The starting design is a 66-residue helical minibinder that lays its first and third helices against a largely helical face of its target, a 3-hydroxyacyl-CoA dehydrogenase C-terminal domain-containing protein from Rotaria.

Target sequence: MFNATENLTFISHQTTMENIQWRTGLRFLNEAARCLEEQIITSPTDGDIGAVFGLGFPPMKGGPFRFIDTYGVSNIVDLMNKHRNTYDERFAPTQLLVDMAKDNKKFYS

Starting design: MSFKDRMIEEARSIEEDVRDEFSPETQELMDKVAEKSDKELLMGIRLAFGGTEEEFAEKLKELLAQ

On the binder's first helix, Phe3, Met7 and Ile14 cover a strip of the target that includes Thr24, Phe28, Cys35 and Leu55. Alongside them, binder Arg6, Glu10, Asp17 and Glu21 form salt bridges. The third helix adds nonpolar contacts through Leu41, Ile45 and Phe49, and the backbone of the following loop hydrogen-bonds to target Gln21. All structures and outcomes here are computed, and none has been measured in an assay. Each variant is compared with its parent, the best design up to that point.

The variant with F3V and R6Y is predicted to bind much more weakly. Phe3 fills a site lined by target Ala32, Cys35, Ile41, Gly47, Ala51 and Leu55, whereas the short valine reaches only Ile40 and Ile41. Tyrosine cannot replace the salt bridges from Arg6 to target Glu31 and Glu38. Either loss could contribute.

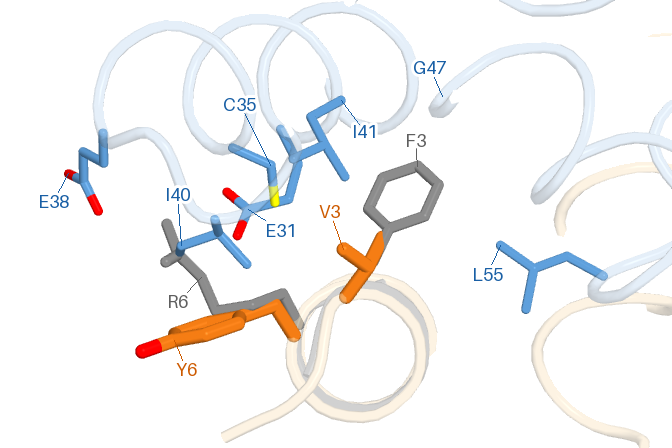
F3V and R6Y, with old side chains in gray, new ones in orange, and target residues including Glu31, Cys35, Glu38 and Ile41 in blue. Only one of the repeated predictions is pictured each time, with dashes for its possible hydrogen bonds; the text counts only contacts that most of the models share.

Pairing R6A with L47A also gives much weaker predicted binding. Ala6 still touches target Glu31 but forms no salt bridges, and Ala47 loses the leucine's contact with target Thr24. The binder shifts, and its Phe3 slips away from target Ile41, Gly47 and Ala51, suggesting that trimming side chains can unseat their neighbors.

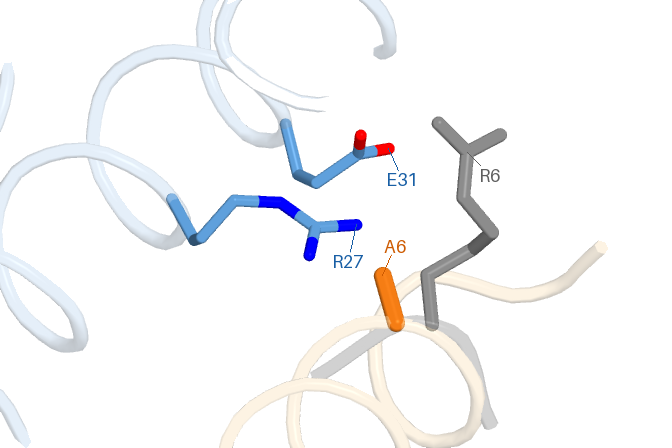
R6A near target Arg27 and Glu31, with the old binder laid onto the new pose.

With D17E and F56I, the design is predicted to bind more weakly. The longer glutamate keeps the salt bridges to target Arg27 and Arg90, and position 56, on the fourth helix, only grazes target Met17 before and after. Small contacts come and go elsewhere, but none clearly explains the decline.

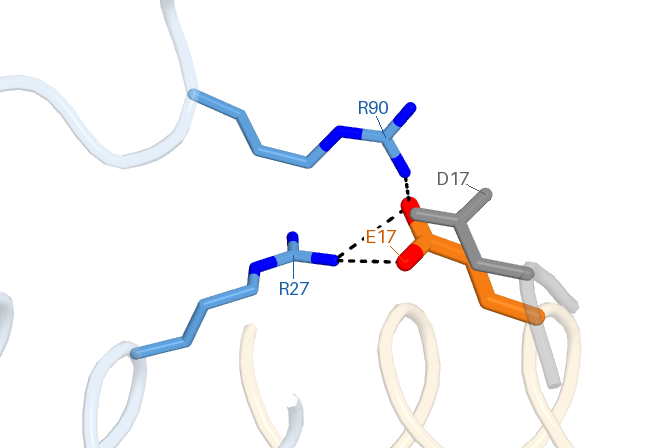
D17E beside target Arg27 and Arg90.

F22S and F49Y together weaken predicted binding. Serine gives up the packing of loop residue Phe22 against target Met17 and Ile20. Tyr49 loses the phenylalanine's contacts with target Phe57, Pro58 and Lys61, and the pose shifts. The added hydroxyl may be hard to accommodate there, though the serine could be equally responsible.

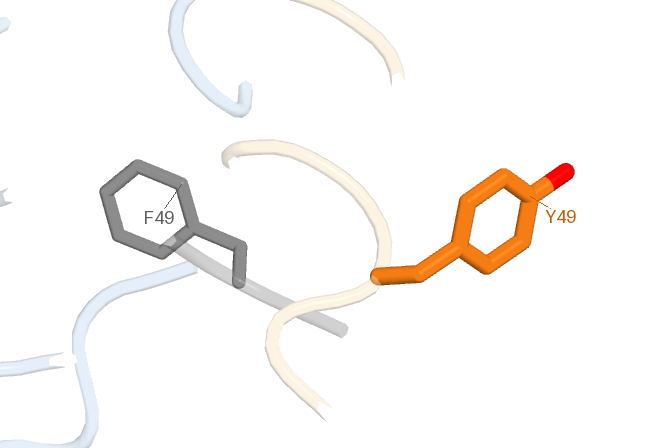
F49Y, with the old binder laid onto the new pose and no target residue close enough to be drawn.

A variant carrying L41Q and F56V is predicted to bind more weakly than the parent. Leu41 rests on target Phe28 and Leu55, nonpolar partners with little to offer an amide, and glutamine makes no lasting contact. Position 56 remains marginal to the interface, although a smaller residue there might disturb the binder's own packing.

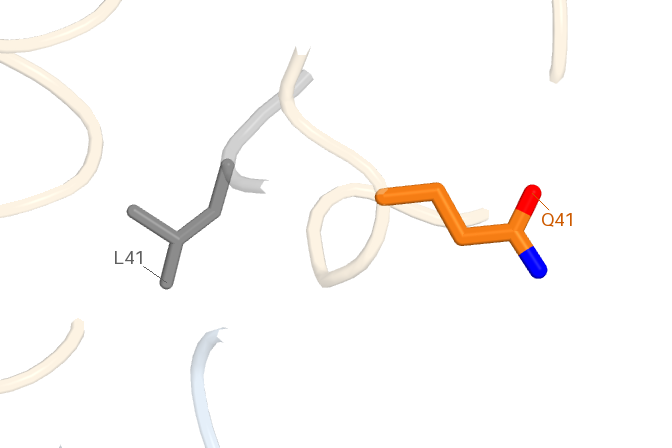
L41Q, with the old binder laid onto the new pose and no target residue near enough to show.

Combining D17E with A48F leaves predicted binding about the same. Glu17 again pairs with target Arg27 and Arg90, while Phe48 exchanges the alanine's contact with target Thr24 for Gly25 and Phe67. There is evidently room for a ring in the model, but the pair brings no net benefit.

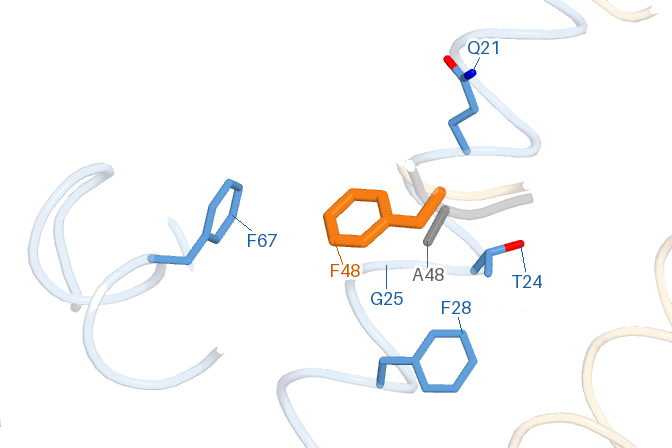
A48F among target Gln21, Thr24, Gly25, Phe28 and Phe67.

M1L and I14V make no appreciable difference to predicted binding. The binder's first residue only brushes target Ile40 in either form. Valine, one carbon shorter than isoleucine, keeps target Thr24 but no longer reaches Arg27 or Phe28, so those contacts of Ile14 seem to contribute little.

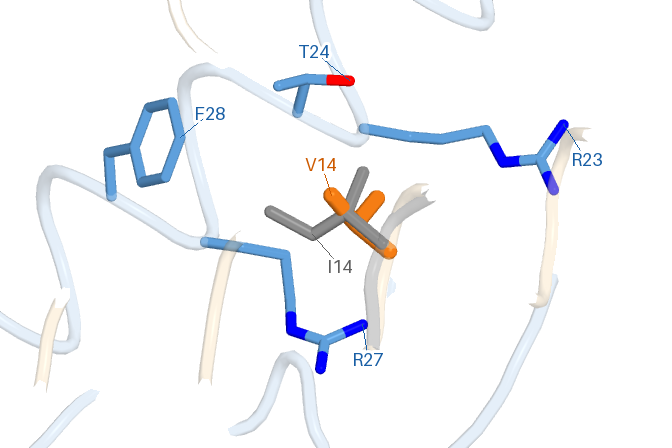
I14V facing target Arg23, Thr24, Arg27 and Phe28.

The R6I and L41I variant is predicted to bind more weakly. Ile41 keeps the leucine's partners, target Phe28 and Leu55. Ile6 likewise preserves packing on target Glu31, Cys35 and Ile40, but the salt bridges to Glu31 and Glu38 disappear. With so much packing retained, the missing positive charge is the likelier cause.

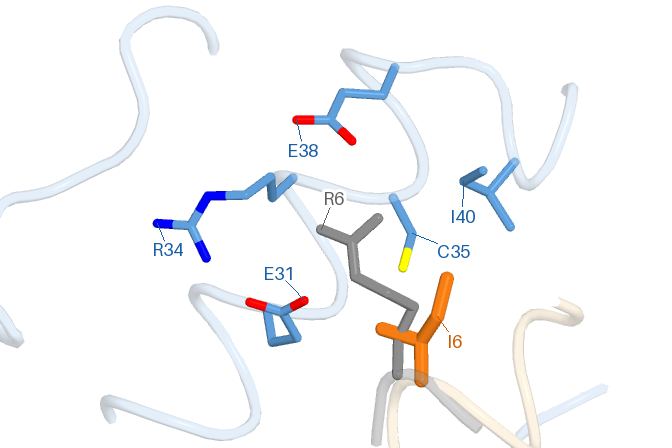
R6I beside target Glu31, Arg34, Cys35, Glu38 and Ile40.

Introducing E21W and S23Y gives a design predicted to bind much more weakly. Tryptophan removes the salt bridge from binder Glu21 to target Arg23, and tyrosine replaces a loop serine that had no regular partner. Both newcomers engage the target's N-terminal stretch, with backbone hydrogen bonds to Ser12 and Phe10 respectively. The pose shifts, however, and binder Phe3 leaves target Leu55. New contacts at the edge apparently fail to repay the disruption.

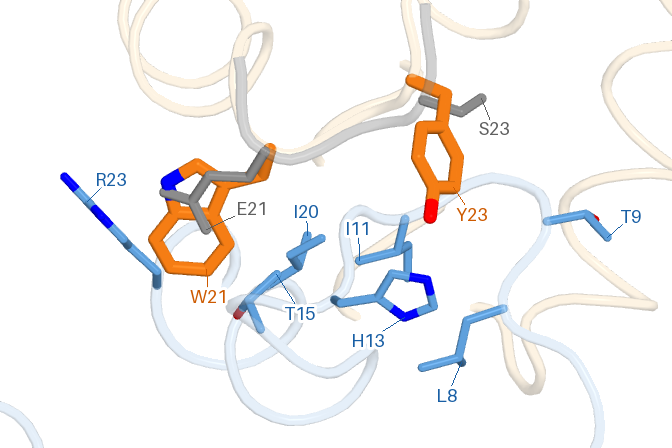
E21W and S23Y near target Thr9, Ile11, Thr15, Ile20 and Arg23.

For K4I with I45F, predicted binding is essentially unchanged. Ile4 lies against target Leu55 as the lysine did. Phe45 keeps target Phe28 and Phe57 and adds Leu55, so this nonpolar patch appears to accept either a branched or an aromatic side chain.

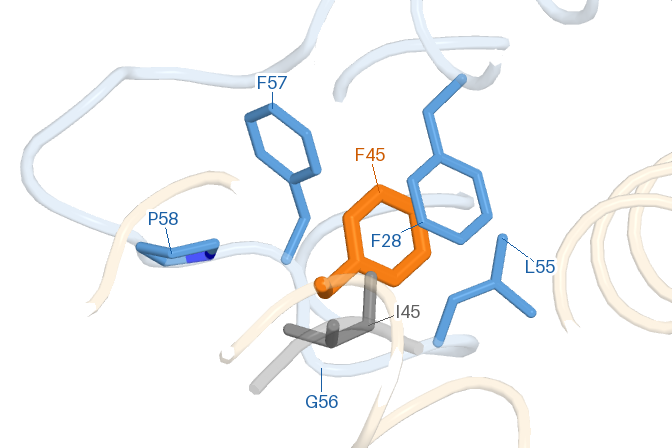
I45F among target Phe28, Leu55, Gly56, Phe57 and Pro58.

Predicted binding is much weaker with E10Y and E21S. Tyr10 still packs on target Arg27 and Glu31 and hydrogen-bonds to Arg27, but the salt bridge is gone. Ser21 touches target Ile20 instead of pairing with Arg23. Neutral polar groups seem poor replacements for carboxylates along this arginine-rich edge, even though Tyr10 removes an acid from beside target Glu31.

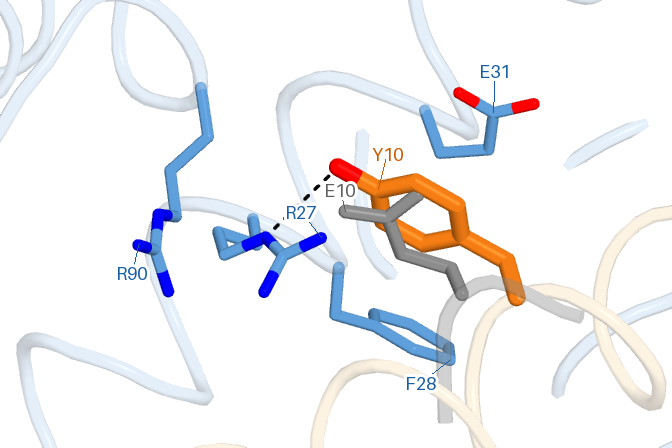
E10Y beside target Arg27, Phe28, Glu31 and Arg90.

The variant with F3Y and M43E is predicted to bind more tightly, and it becomes the parent. Tyr3 stays against target Ala32, Cys35, Ile41 and Gly47, trades Ala51 and Leu55 for Gly50, and gains a hydrogen bond to the backbone of Gly47. Position 43 has no persistent target contact as either residue. A ring that also finds a polar partner is a plausible source of the gain, although Glu43 could act indirectly.

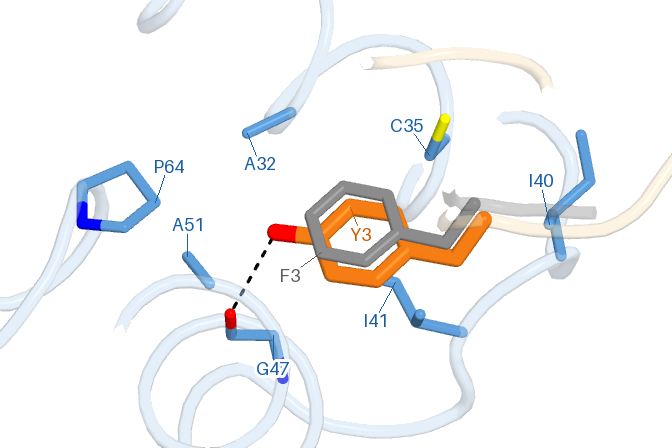
F3Y among target Ala32, Cys35, Ile40, Ile41, Gly47, Ala51 and Pro64.

Adding I14F and E21D gives tighter predicted binding again, and both substitutions are carried forward. Phe14 meets the same target residues as isoleucine, Thr24, Arg27 and Phe28, perhaps covering them more fully with its broad ring. The shorter Asp21 keeps both the packing on target Ile20 and the salt bridge to Arg23. Between these positions, binder Val18 gains contact with target Arg23 and Thr24, which suggests a closer fit along the helix.

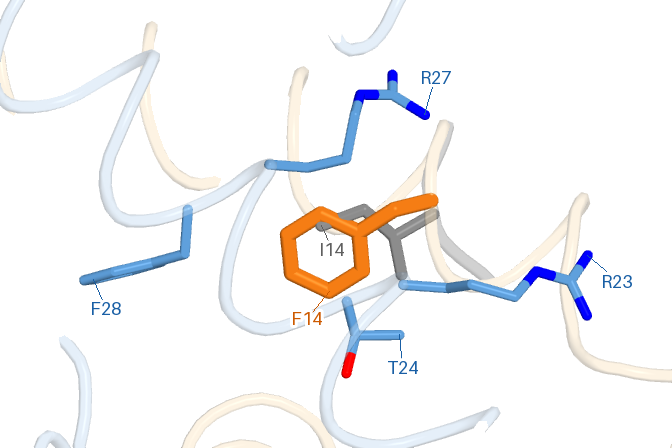
I14F against target Arg23, Thr24, Arg27 and Phe28.

Against this new parent, E10Q with E53P is predicted to bind much more weakly. Glutamine resembles glutamate in shape but lacks its charge, and it loses target Arg27 altogether. Pro53 adds contacts with target Thr9 and Phe10 but may distort the start of the fourth helix, and the pose shifts. As with tyrosine, a neutral residue at position 10 accompanies a large decline.

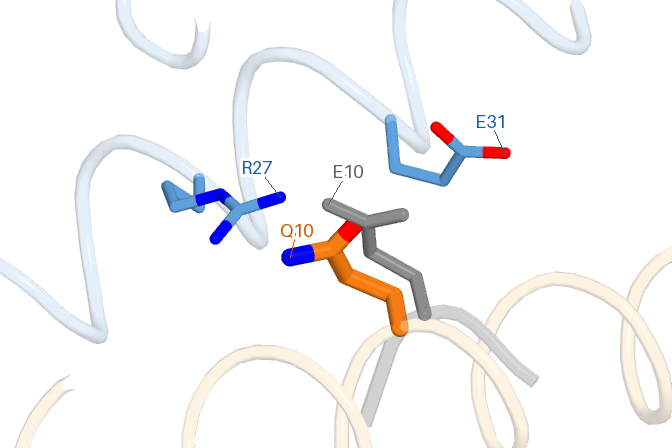
E10Q near target Arg27 and Glu31.

F49M and T52N sharply weaken predicted binding. In the current parent, Phe49 sits in a pocket formed by target Gly25, Phe28, Leu29, Phe57, Pro58 and Phe67. Methionine loses all of this packing and makes only a backbone hydrogen bond to target Gln21. Since Asn52 merely skims target Met17 from the loop, the vacated pocket is the more probable explanation.

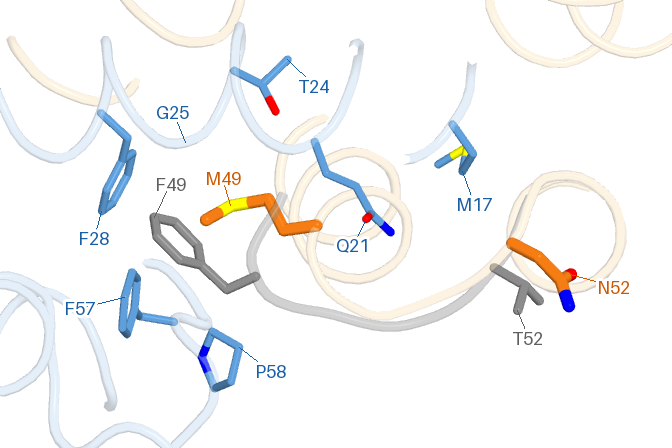
F49M and T52N near target Met17, Gln21, Phe28, Phe57 and Pro58.

When F49M is paired with R46F, the design is again predicted to bind much more weakly. Arg46 scarcely meets the target, whereas Phe46 packs on target Phe28, Leu55, Gly56 and Phe57. Met49, however, retains only Gly25 of the pocket. A ring supplied from one helical turn away does not appear to make up for the missing one.

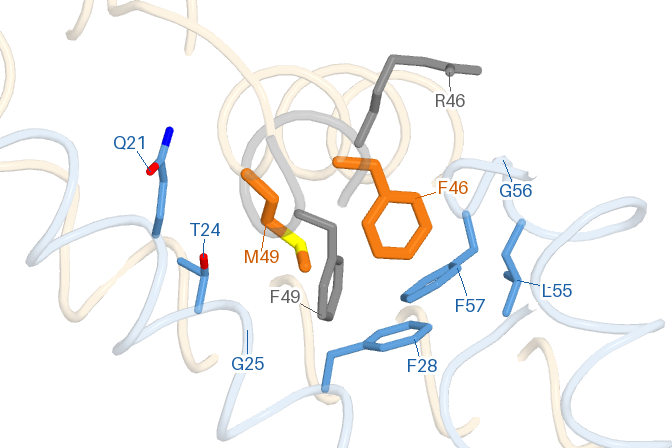
F49M and R46F near target Gly25, Phe28, Leu55, Gly56 and Phe57.

With I8L and the reversion F14I, predicted binding is weaker. Leu8 loses the isoleucine's contact with target Leu55. Ile14 still meets target Thr24, Arg27 and Phe28, but binder Val18 withdraws from Arg23 and Thr24. This is consistent with phenylalanine promoting a snugger fit, although the change at position 8 prevents a clean attribution.

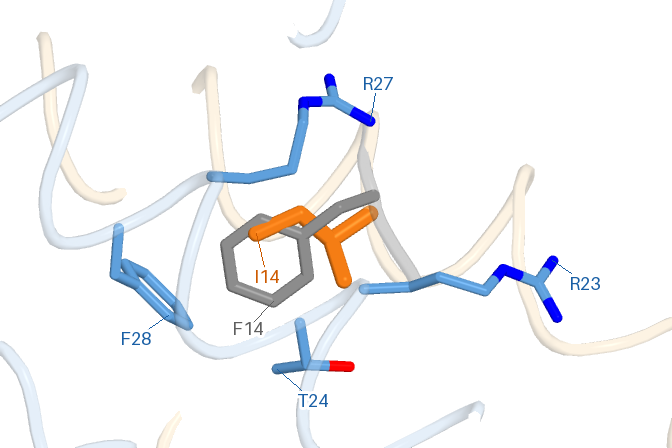
F14I facing target Arg23, Thr24, Arg27 and Phe28.

The variant with F49L and G51S is predicted to bind much more weakly. Leucine lies against target Gln21 and Thr24 instead of filling the pocket. Ser51 preserves the backbone hydrogen bond to Gln21, though replacing glycine may strain the loop. Like methionine, leucine is hydrophobic yet fails to reproduce the ring's contacts, which points to a requirement for shape.

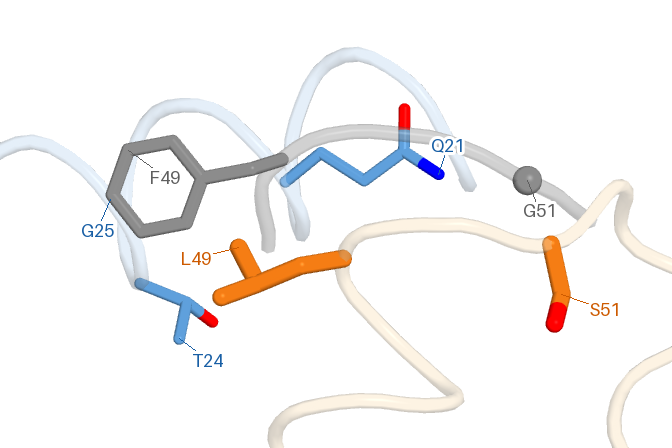
F49L and G51S near target Gln21, Thr24 and Gly25, with the old binder laid onto the new pose.

The best design overall carries F3Y, I14F, E21D and M43E. It is predicted to bind much more tightly than the starting design, and its interface is modelled with confidence.

Final design: MSYKDRMIEEARSFEEDVRDDFSPETQELMDKVAEKSDKELLEGIRLAFGGTEEEFAEKLKELLAQ

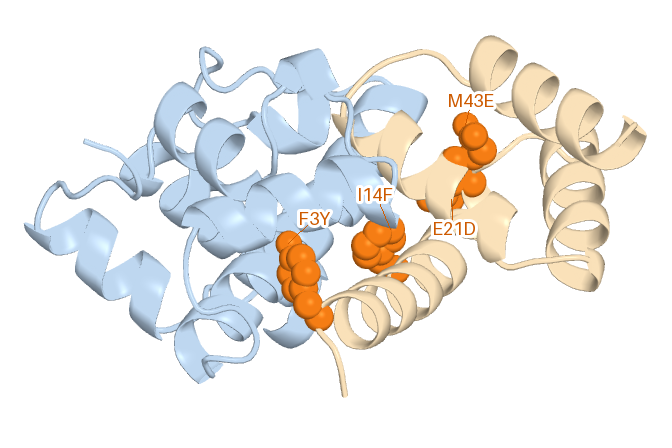
The whole final complex, with the target in pale blue, the binder in pale orange and the side chains that differ from the start as orange spheres.

For this target, the predictions favor aromatic side chains at binder positions 3, 14 and 49. Tyrosine suits position 3, where it packs by target Cys35 and Ile41 and hydrogen-bonds to the backbone of Gly47. Phenylalanine suits position 14, over target Thr24, Arg27 and Phe28, and position 49, in the pocket by Phe57, Pro58 and Phe67. Between the rings, binder Met7, Ile8, Leu42 and Ile45 supply nonpolar cover for target Leu55 and, in part, Phe28.

Along the edge, the predictions favor complementary charges: binder Arg6 for target Glu31 and Glu38, Glu10 for Arg27, an acid at position 17 for Arg27 and Arg90, and an acid at position 21, aspartate in the best design, for Arg23. Because every variant changes two residues, these individual preferences remain inferences. The changes to avoid, on this evidence, are removing the charge at position 6, 10 or 21, shrinking the ring at position 3, and replacing Phe49, even with another hydrophobic residue.